An arginine on a loop of the target stands out at this site: in the starting model, a binder tryptophan lies against it while binder carboxylates pair with its charge. The target is a GNAT superfamily N-acetyltransferase from Chitinivorax, and the binder is a 63-residue miniprotein with three helices.

Target sequence: MYHIESLRPDHTALAADFYRQIGYRHMLTGDERLIGAWSDNRLVGCVRLCQEQGESVLRGMQILPAYQRQGLGTRLLLALTQAVGDQPCYCVPYHHLHGFYHQAGFRVLPLDQAPGFLSERVLRYRHDGLPVDLMARLPSYTD

Starting binder: MKYDPKDPEDRRIKRVVLRLVLRMMRNPDDEKIVELLLKKFFDFVDGKGSKEDVWDLIDRILD

Modelled complex:
């Protein structure tokens, strides 16, 4: 049986270990919120709600391969939107994941309407050849 | 510096690349990403690129 919940501060090391085993090197900070998917006492998925330049940014949505395609990603995403509440939230997903994020109220946001640091991130990732867009979940889109 | 099989970090990069490729090959939409990653990794193996170039791409793929 799986459950979804925010990680307590004493579980931060478990998240760091989870990301490290995947090869994820982005530095976890003590002030971001981590939401985990658990199989019993094993962390099998995690997502970060980051605060960057005053904006909420979803990063690091990861699920161990053996646990994928069981709805855990959707449950993590929905838990993250509950944590964000009525605040804007951004993400930089691959094109083929638009439908996944759309189900939680995210919509493609034109780069000229985005915070500059996120526009620059999208352009940088695209320069590397990664097929990404900027998506935003804004209060007016969360009917 | 090119891939050295005696260097633990180089072996870790290889494991991460292999795991990512295996995970992403399941989805045709990820084919271009897999090609980019393999190109970067083999450039490192051949001494034509750096392991930091491989890590930088991995970081962005997993972001």

Every binding verdict here, like every structure, is computed rather than measured. Each round makes replacements in the reference, the best binder so far, and is judged against it.

## Round 1: D30Y

When D30Y is introduced, the predicted complex is tighter. The binder's loop aspartate hydrogen-bonds to target H96. Tyrosine keeps that bond and adds packing against target Y94 and H96, so either the ring or the removal of charge may help. This variant becomes the reference.

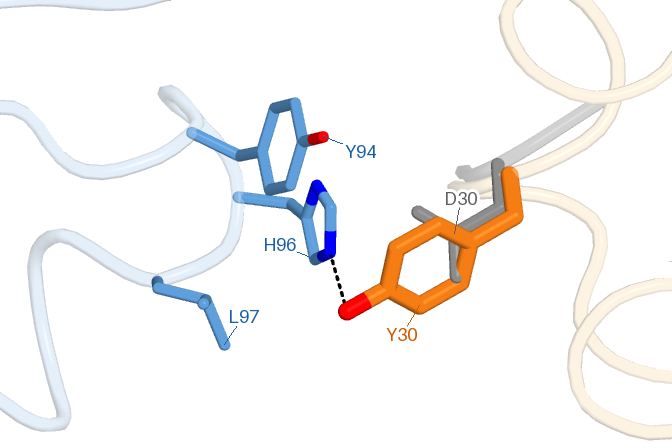
D30Y beside target Y94, H96 and L97, with the old side chain gray, the new one orange and target residues blue. Dashes in these pictures mark polar contacts in a single prediction; the discussion ignores those that don't recur across predictions.

## Round 2: Y30W

The Y30W variant is predicted to be detrimental. Tryptophan still rests on target Y94 and H96 but loses the hydrogen bond, and binder R23 lets go of target Q62 and P65. The larger ring may shift the binder's seating. Y30 stays.

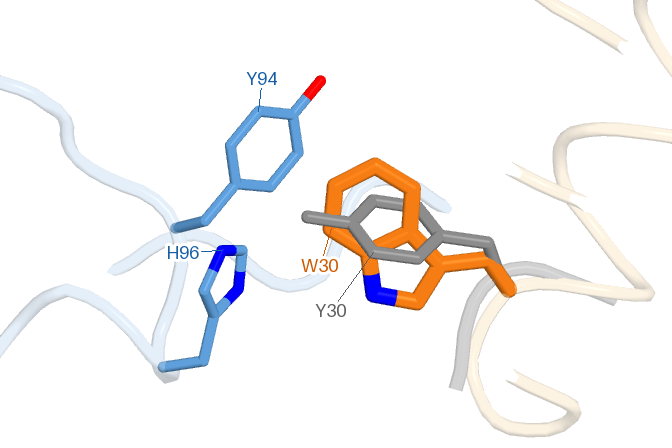
Y30W near target Y94 and H96, with the old binder superimposed on the new pose.

## Round 3: Y30N

For Y30N, the computed binding verdict is neutral. Asparagine keeps the bond to target H96 without the ring packing, while binder helix 3 gains contacts. An uncharged hydrogen-bonding group may therefore matter more here than aromatic bulk. The reference keeps Y30.

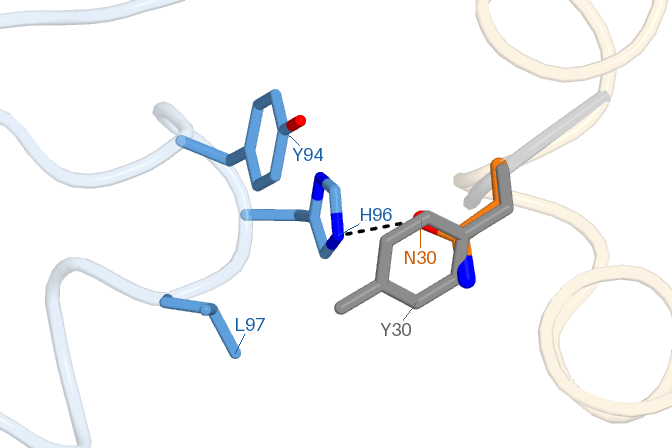
Y30N with target Y94, H96 and L97.

## Round 4: L36F and I61N

L36F with I61N is flagged for a large predicted affinity loss. In the reference, binder L36 lies against target G129, and binder I61 against target L130, with its backbone bonded to target Y94. The variant cannot be placed reliably and is dropped. Crowding and lost hydrophobic contact are both plausible causes.

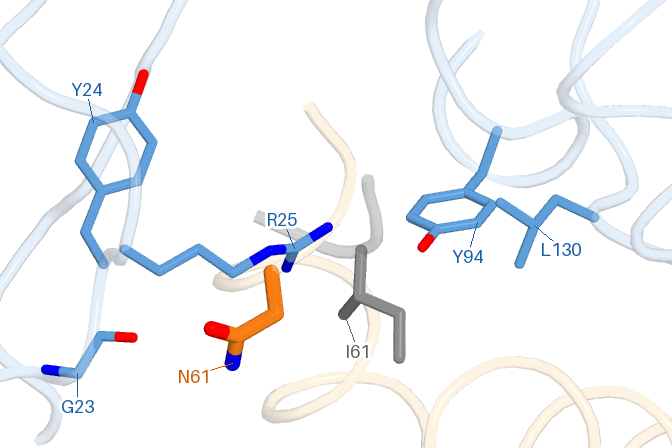
I61N among target G23, Y24, R25, Y94 and L130.

## Round 5: I33D, E52I and D63F

Together, I33D, E52I and D63F strongly disfavor predicted binding. They put a charge against target Y94, L130 and P131 and remove carboxylates that pair with target R25 and R59. Any of these could hurt, but no dependable pose emerges. The reference stands.

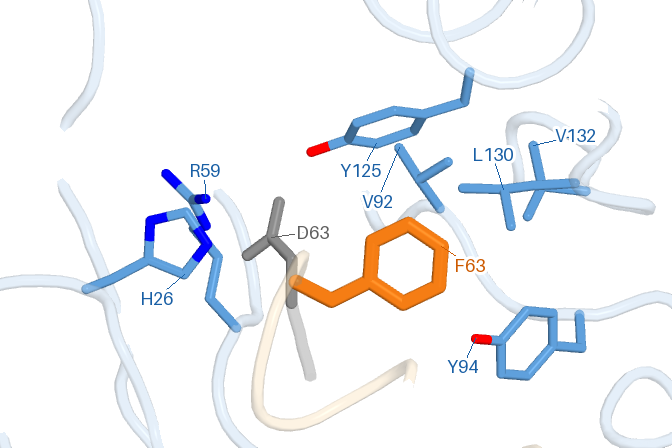
D63F with nearby target residues including H26, R59 and Y125.

## Round 6: V16A, I33K and I61F

With V16A, I33K and I61F, the modelled complex is far weaker. Alanine shrinks the side chain facing target G23, lysine brings charge to the Y94, L130 and P131 patch, and phenylalanine adds bulk beside L130. The resulting geometry is uncertain, so no single cause can be assigned. None is kept.

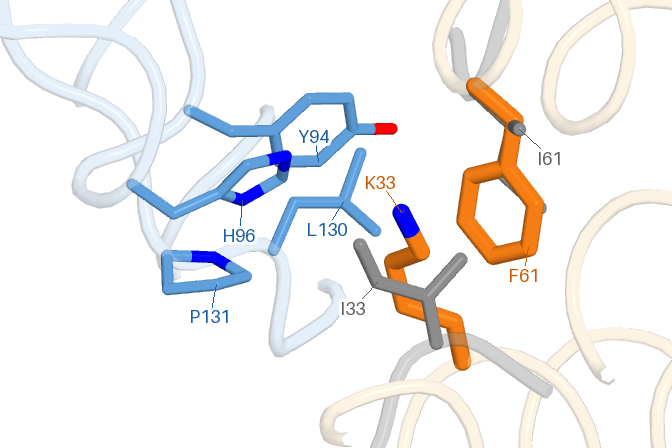
I33K and I61F near target Y94, H96, L130 and P131.

## Round 7: I58D and R60F

The variant carrying I58D and R60F is computed to be highly detrimental. Binder I58 only grazes target G23, while binder R60 forms a salt bridge with target D128. The variant has no trustworthy placement and is discarded. Beyond losing that bridge, it may suffer from aspartate disturbing the binder's own packing.

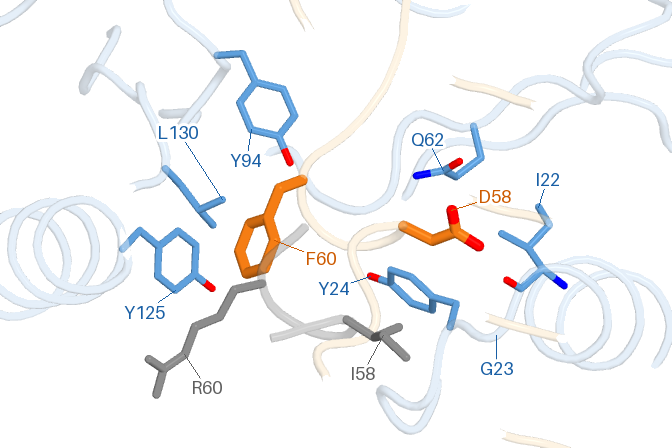
R60F and I58D overlaid on the earlier pose, near target residues including G23, Y125 and L130.

## Round 8: V16Y, R23F and Y30H

For V16Y, R23F and Y30H together, the predicted verdict is strongly unfavorable. Binder Y16 loses valine's contact with target G23. Binder F23 still meets target P65 but cannot hydrogen-bond to Q62, and binder H30 hardly reaches target H96. These losses probably add up, and the reference holds.

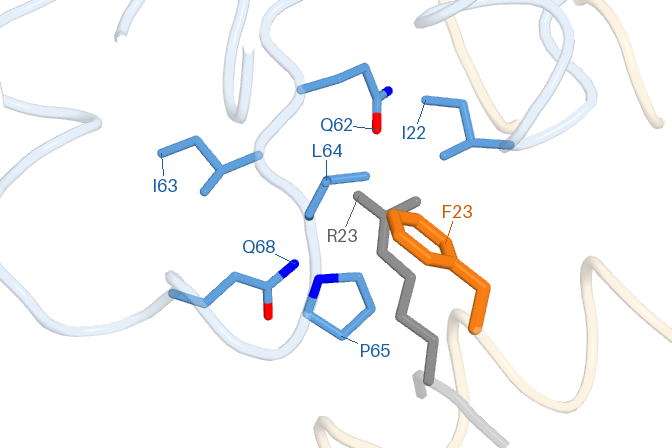
R23F beside target I22, Q62, I63, L64, P65 and Q68.

## Round 9: R23Y, K32M and E52K

R23Y, K32M and E52K raise a flag for predicted affinity loss. Tyrosine retains packing on target P65 but not the Q62 bond, and methionine finds no stable target contact. E52K removes a salt bridge to target R25 by reversing the binder's charge. The lost polar contacts are a likely cost, and the set is dropped.

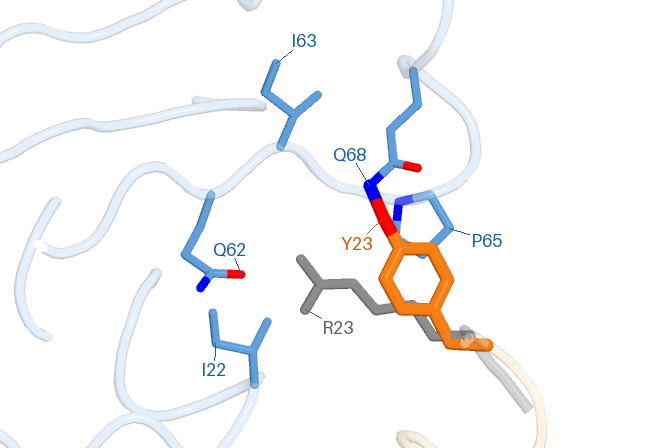
R23Y beside target I22, Q62, I63, P65 and Q68.

## Round 10: R12P, L57Y and L62Y

At the interface, R12P, L57Y and L62Y heavily disfavor modelled binding. Proline removes the side chain bonded to the backbone of target R20 and may distort helix 1. Tyrosines enlarge binder L57, which brushes target L130, and binder L62, which fits against target I22, G23 and Y24. Without a reliable pose, crowding remains a guess. Nothing carries forward.

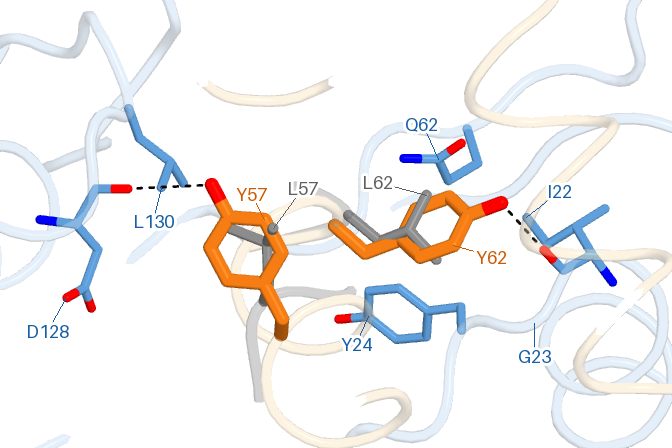
L62Y and L57Y with target I22, G23, Y24, Q62, D128 and L130.

## Round 11: R60Q

When R60Q is introduced, predicted binding is about the same. Binder R60 pairs with target D128 but sits near the positive target R124. Glutamine trades the salt bridge for a hydrogen bond and removes the repulsion, effects that may cancel. R60 stays.

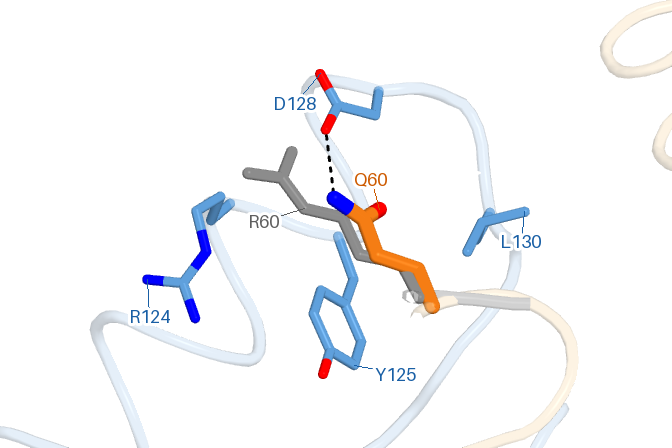
R60Q facing target R124, Y125, D128 and L130.

## Round 12: R60F

Alone, R60F is predicted to be detrimental. The ring lies against target R124, Y125, D128 and L130 but offers D128 no polar partner, and binder I61 loses its L130 contact. Packing apparently cannot substitute for that pairing, so R60 remains. The loss is smaller than in round 7, suggesting that I58D contributes there.

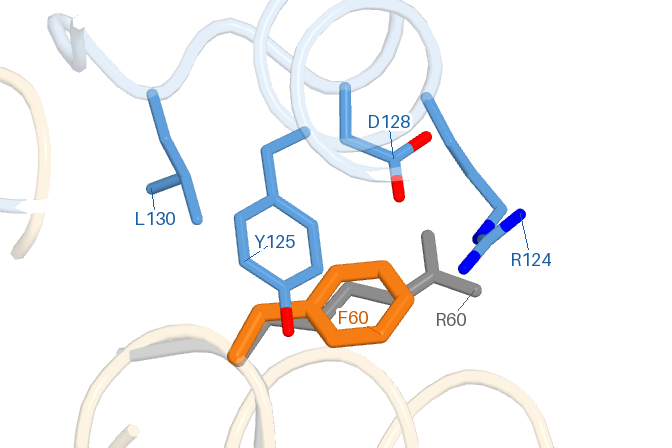
R60F facing target R124, Y125, D128 and L130.

## Round 13: D29E

For D29E, the modelled verdict is neutral. Either acid rests against target H96, and contacts along binder helix 3 are both gained and lost. The extra length seems to offer nothing, and the reference is unchanged.

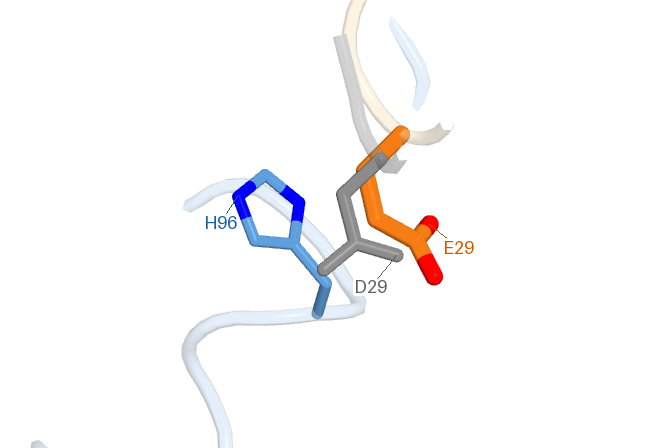
D29E next to target H96.

## Round 14: D29G and R60K

D29G with R60K is flagged for a large predicted affinity gain. Glycine exchanges packing on target H96 for a backbone hydrogen bond, perhaps because the loop can bend more freely. Lysine keeps the target D128 bridge and Y125 contact without pressing on R124.

Elsewhere, binder N27 gains a bond to target R69, while binder Y30 loses its H96 bond, which thus appears dispensable in this setting. Neither replacement is tested alone, so the credit belongs to the pair, and both enter the reference.

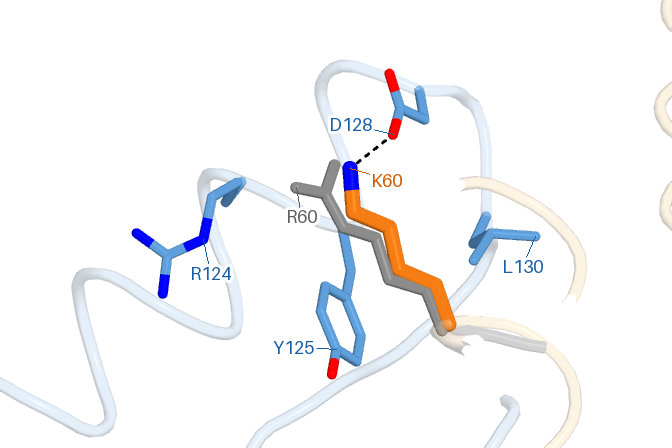
R60K facing target R124, Y125, D128 and L130.

## Round 15: P28Q and L57Y

P28Q and L57Y together strongly disfavor computed binding. Tyrosine keeps leucine's contact with target L130 and adds a bond to the D128 backbone. Glutamine loses proline's faint touch on target R69 and H96. Binder N27 also releases target R69, and binder R23 releases target Q62 and P65. A loosened loop or a displaced helix could outweigh the local gain. Neither is kept.

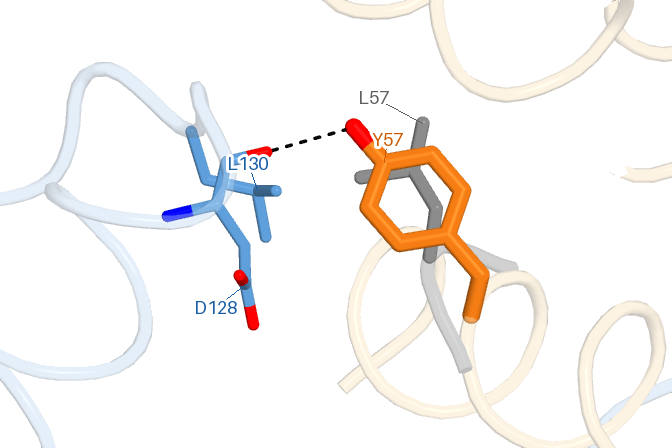
L57Y against target D128 and L130.

## Round 16: K32Q, I33V and L36V

With K32Q, I33V and L36V, the predicted complex is tighter. Where lysine only skims target G129, glutamine bonds to its backbone and lies against P131. Binder V33 retains target Y94, L130 and P131, while binder V36 keeps G129 but leaves L130. Binder E52 and D56 gain salt bridges to target R25. Smaller side chains may let helix 2 settle better, though their effects are not separated. All three join the reference.

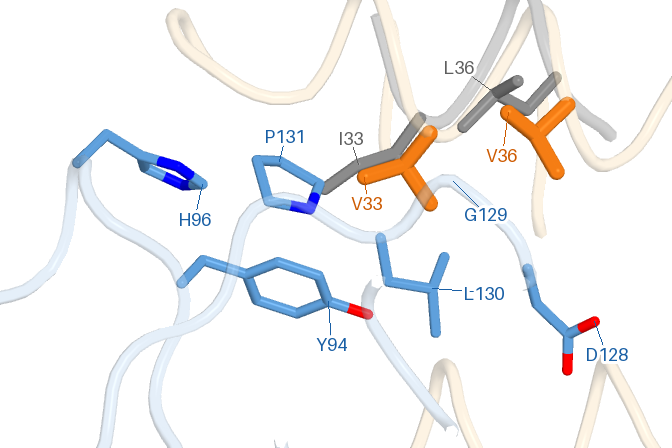
I33V and L36V with target Y94, H96, D128, G129, L130 and P131.

## Round 17: D59N and D63N

The D59N and D63N variant is inconsequential for predicted binding. Binder N59 loses aspartate's hold on target R25 and H26. Binder N63 gives up the target R59 salt bridge and the Y24 and G60 bonds, but hydrogen-bonds to R59 and Y125. New contacts, including binder E9 with target R25, may compensate. The aspartates stay.

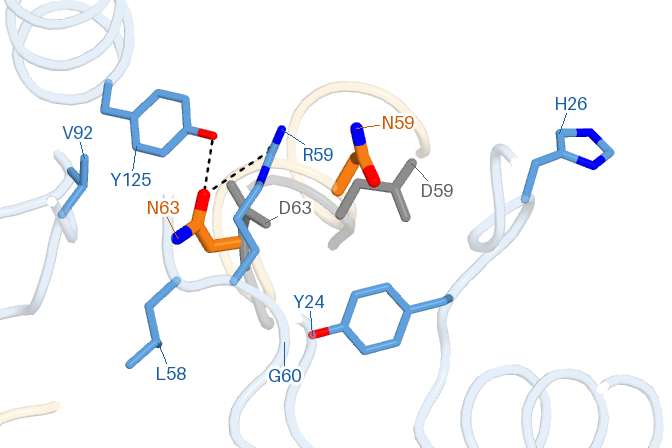
D63N and D59N near target residues including Y24, H26, R59, G60 and Y125.

## What the target wants

The best design is the round 16 reference, predicted to bind far better than the start through a confidently modelled interface. It carries D29G, Y30 from D30Y, K32Q, I33V, L36V and R60K.

Final binder: MKYDPKDPEDRRIKRVVLRLVLRMMRNPGYEQVVEVLLKKFFDFVDGKGSKEDVWDLIDKILD

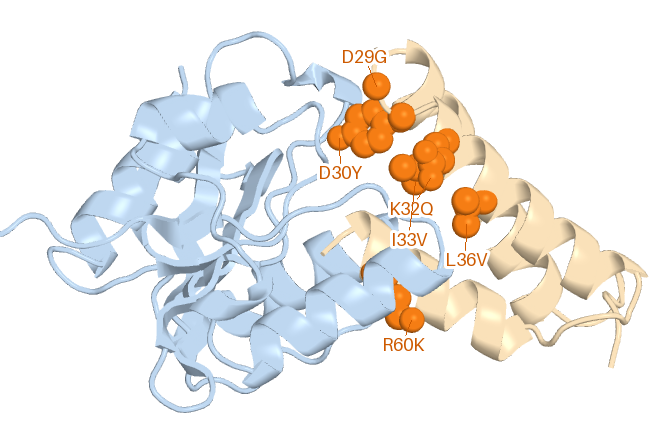
The final complex, with the target pale blue, the binder pale orange and side chains that differ from the start as orange spheres.

The predictions favor an uncharged binder loop segment beside target H96, with glycine at 29 and tyrosine at 30, where asparagine also serves in the one background tested. Along target Y94 and G129 to P131, they favor glutamine at binder 32 and compact aliphatic residues at 33 and 36. Binder 60 does best with a polar partner for target D128, lysine in the best design.

Unchanged positions carry much of the remaining modelled interface, though evidence for them comes from contacts and combined replacements. Binder R23 bonds to target Q62. Aliphatic L57 and I61 cover target L130, and L62 fits against target I22 to Y24. Binder W55 and the acids E52, D56 and D59 surround target R25, while D63 meets target R59, although 59 and 63 tolerate amides together.

The predictions argue directly against tryptophan at binder 30 and phenylalanine at 60. More tentatively, they discourage charge at 33 or 58, aromatics at 23, 36, 57, 61 or 62, proline in helix 1, and loss of the acid at 52.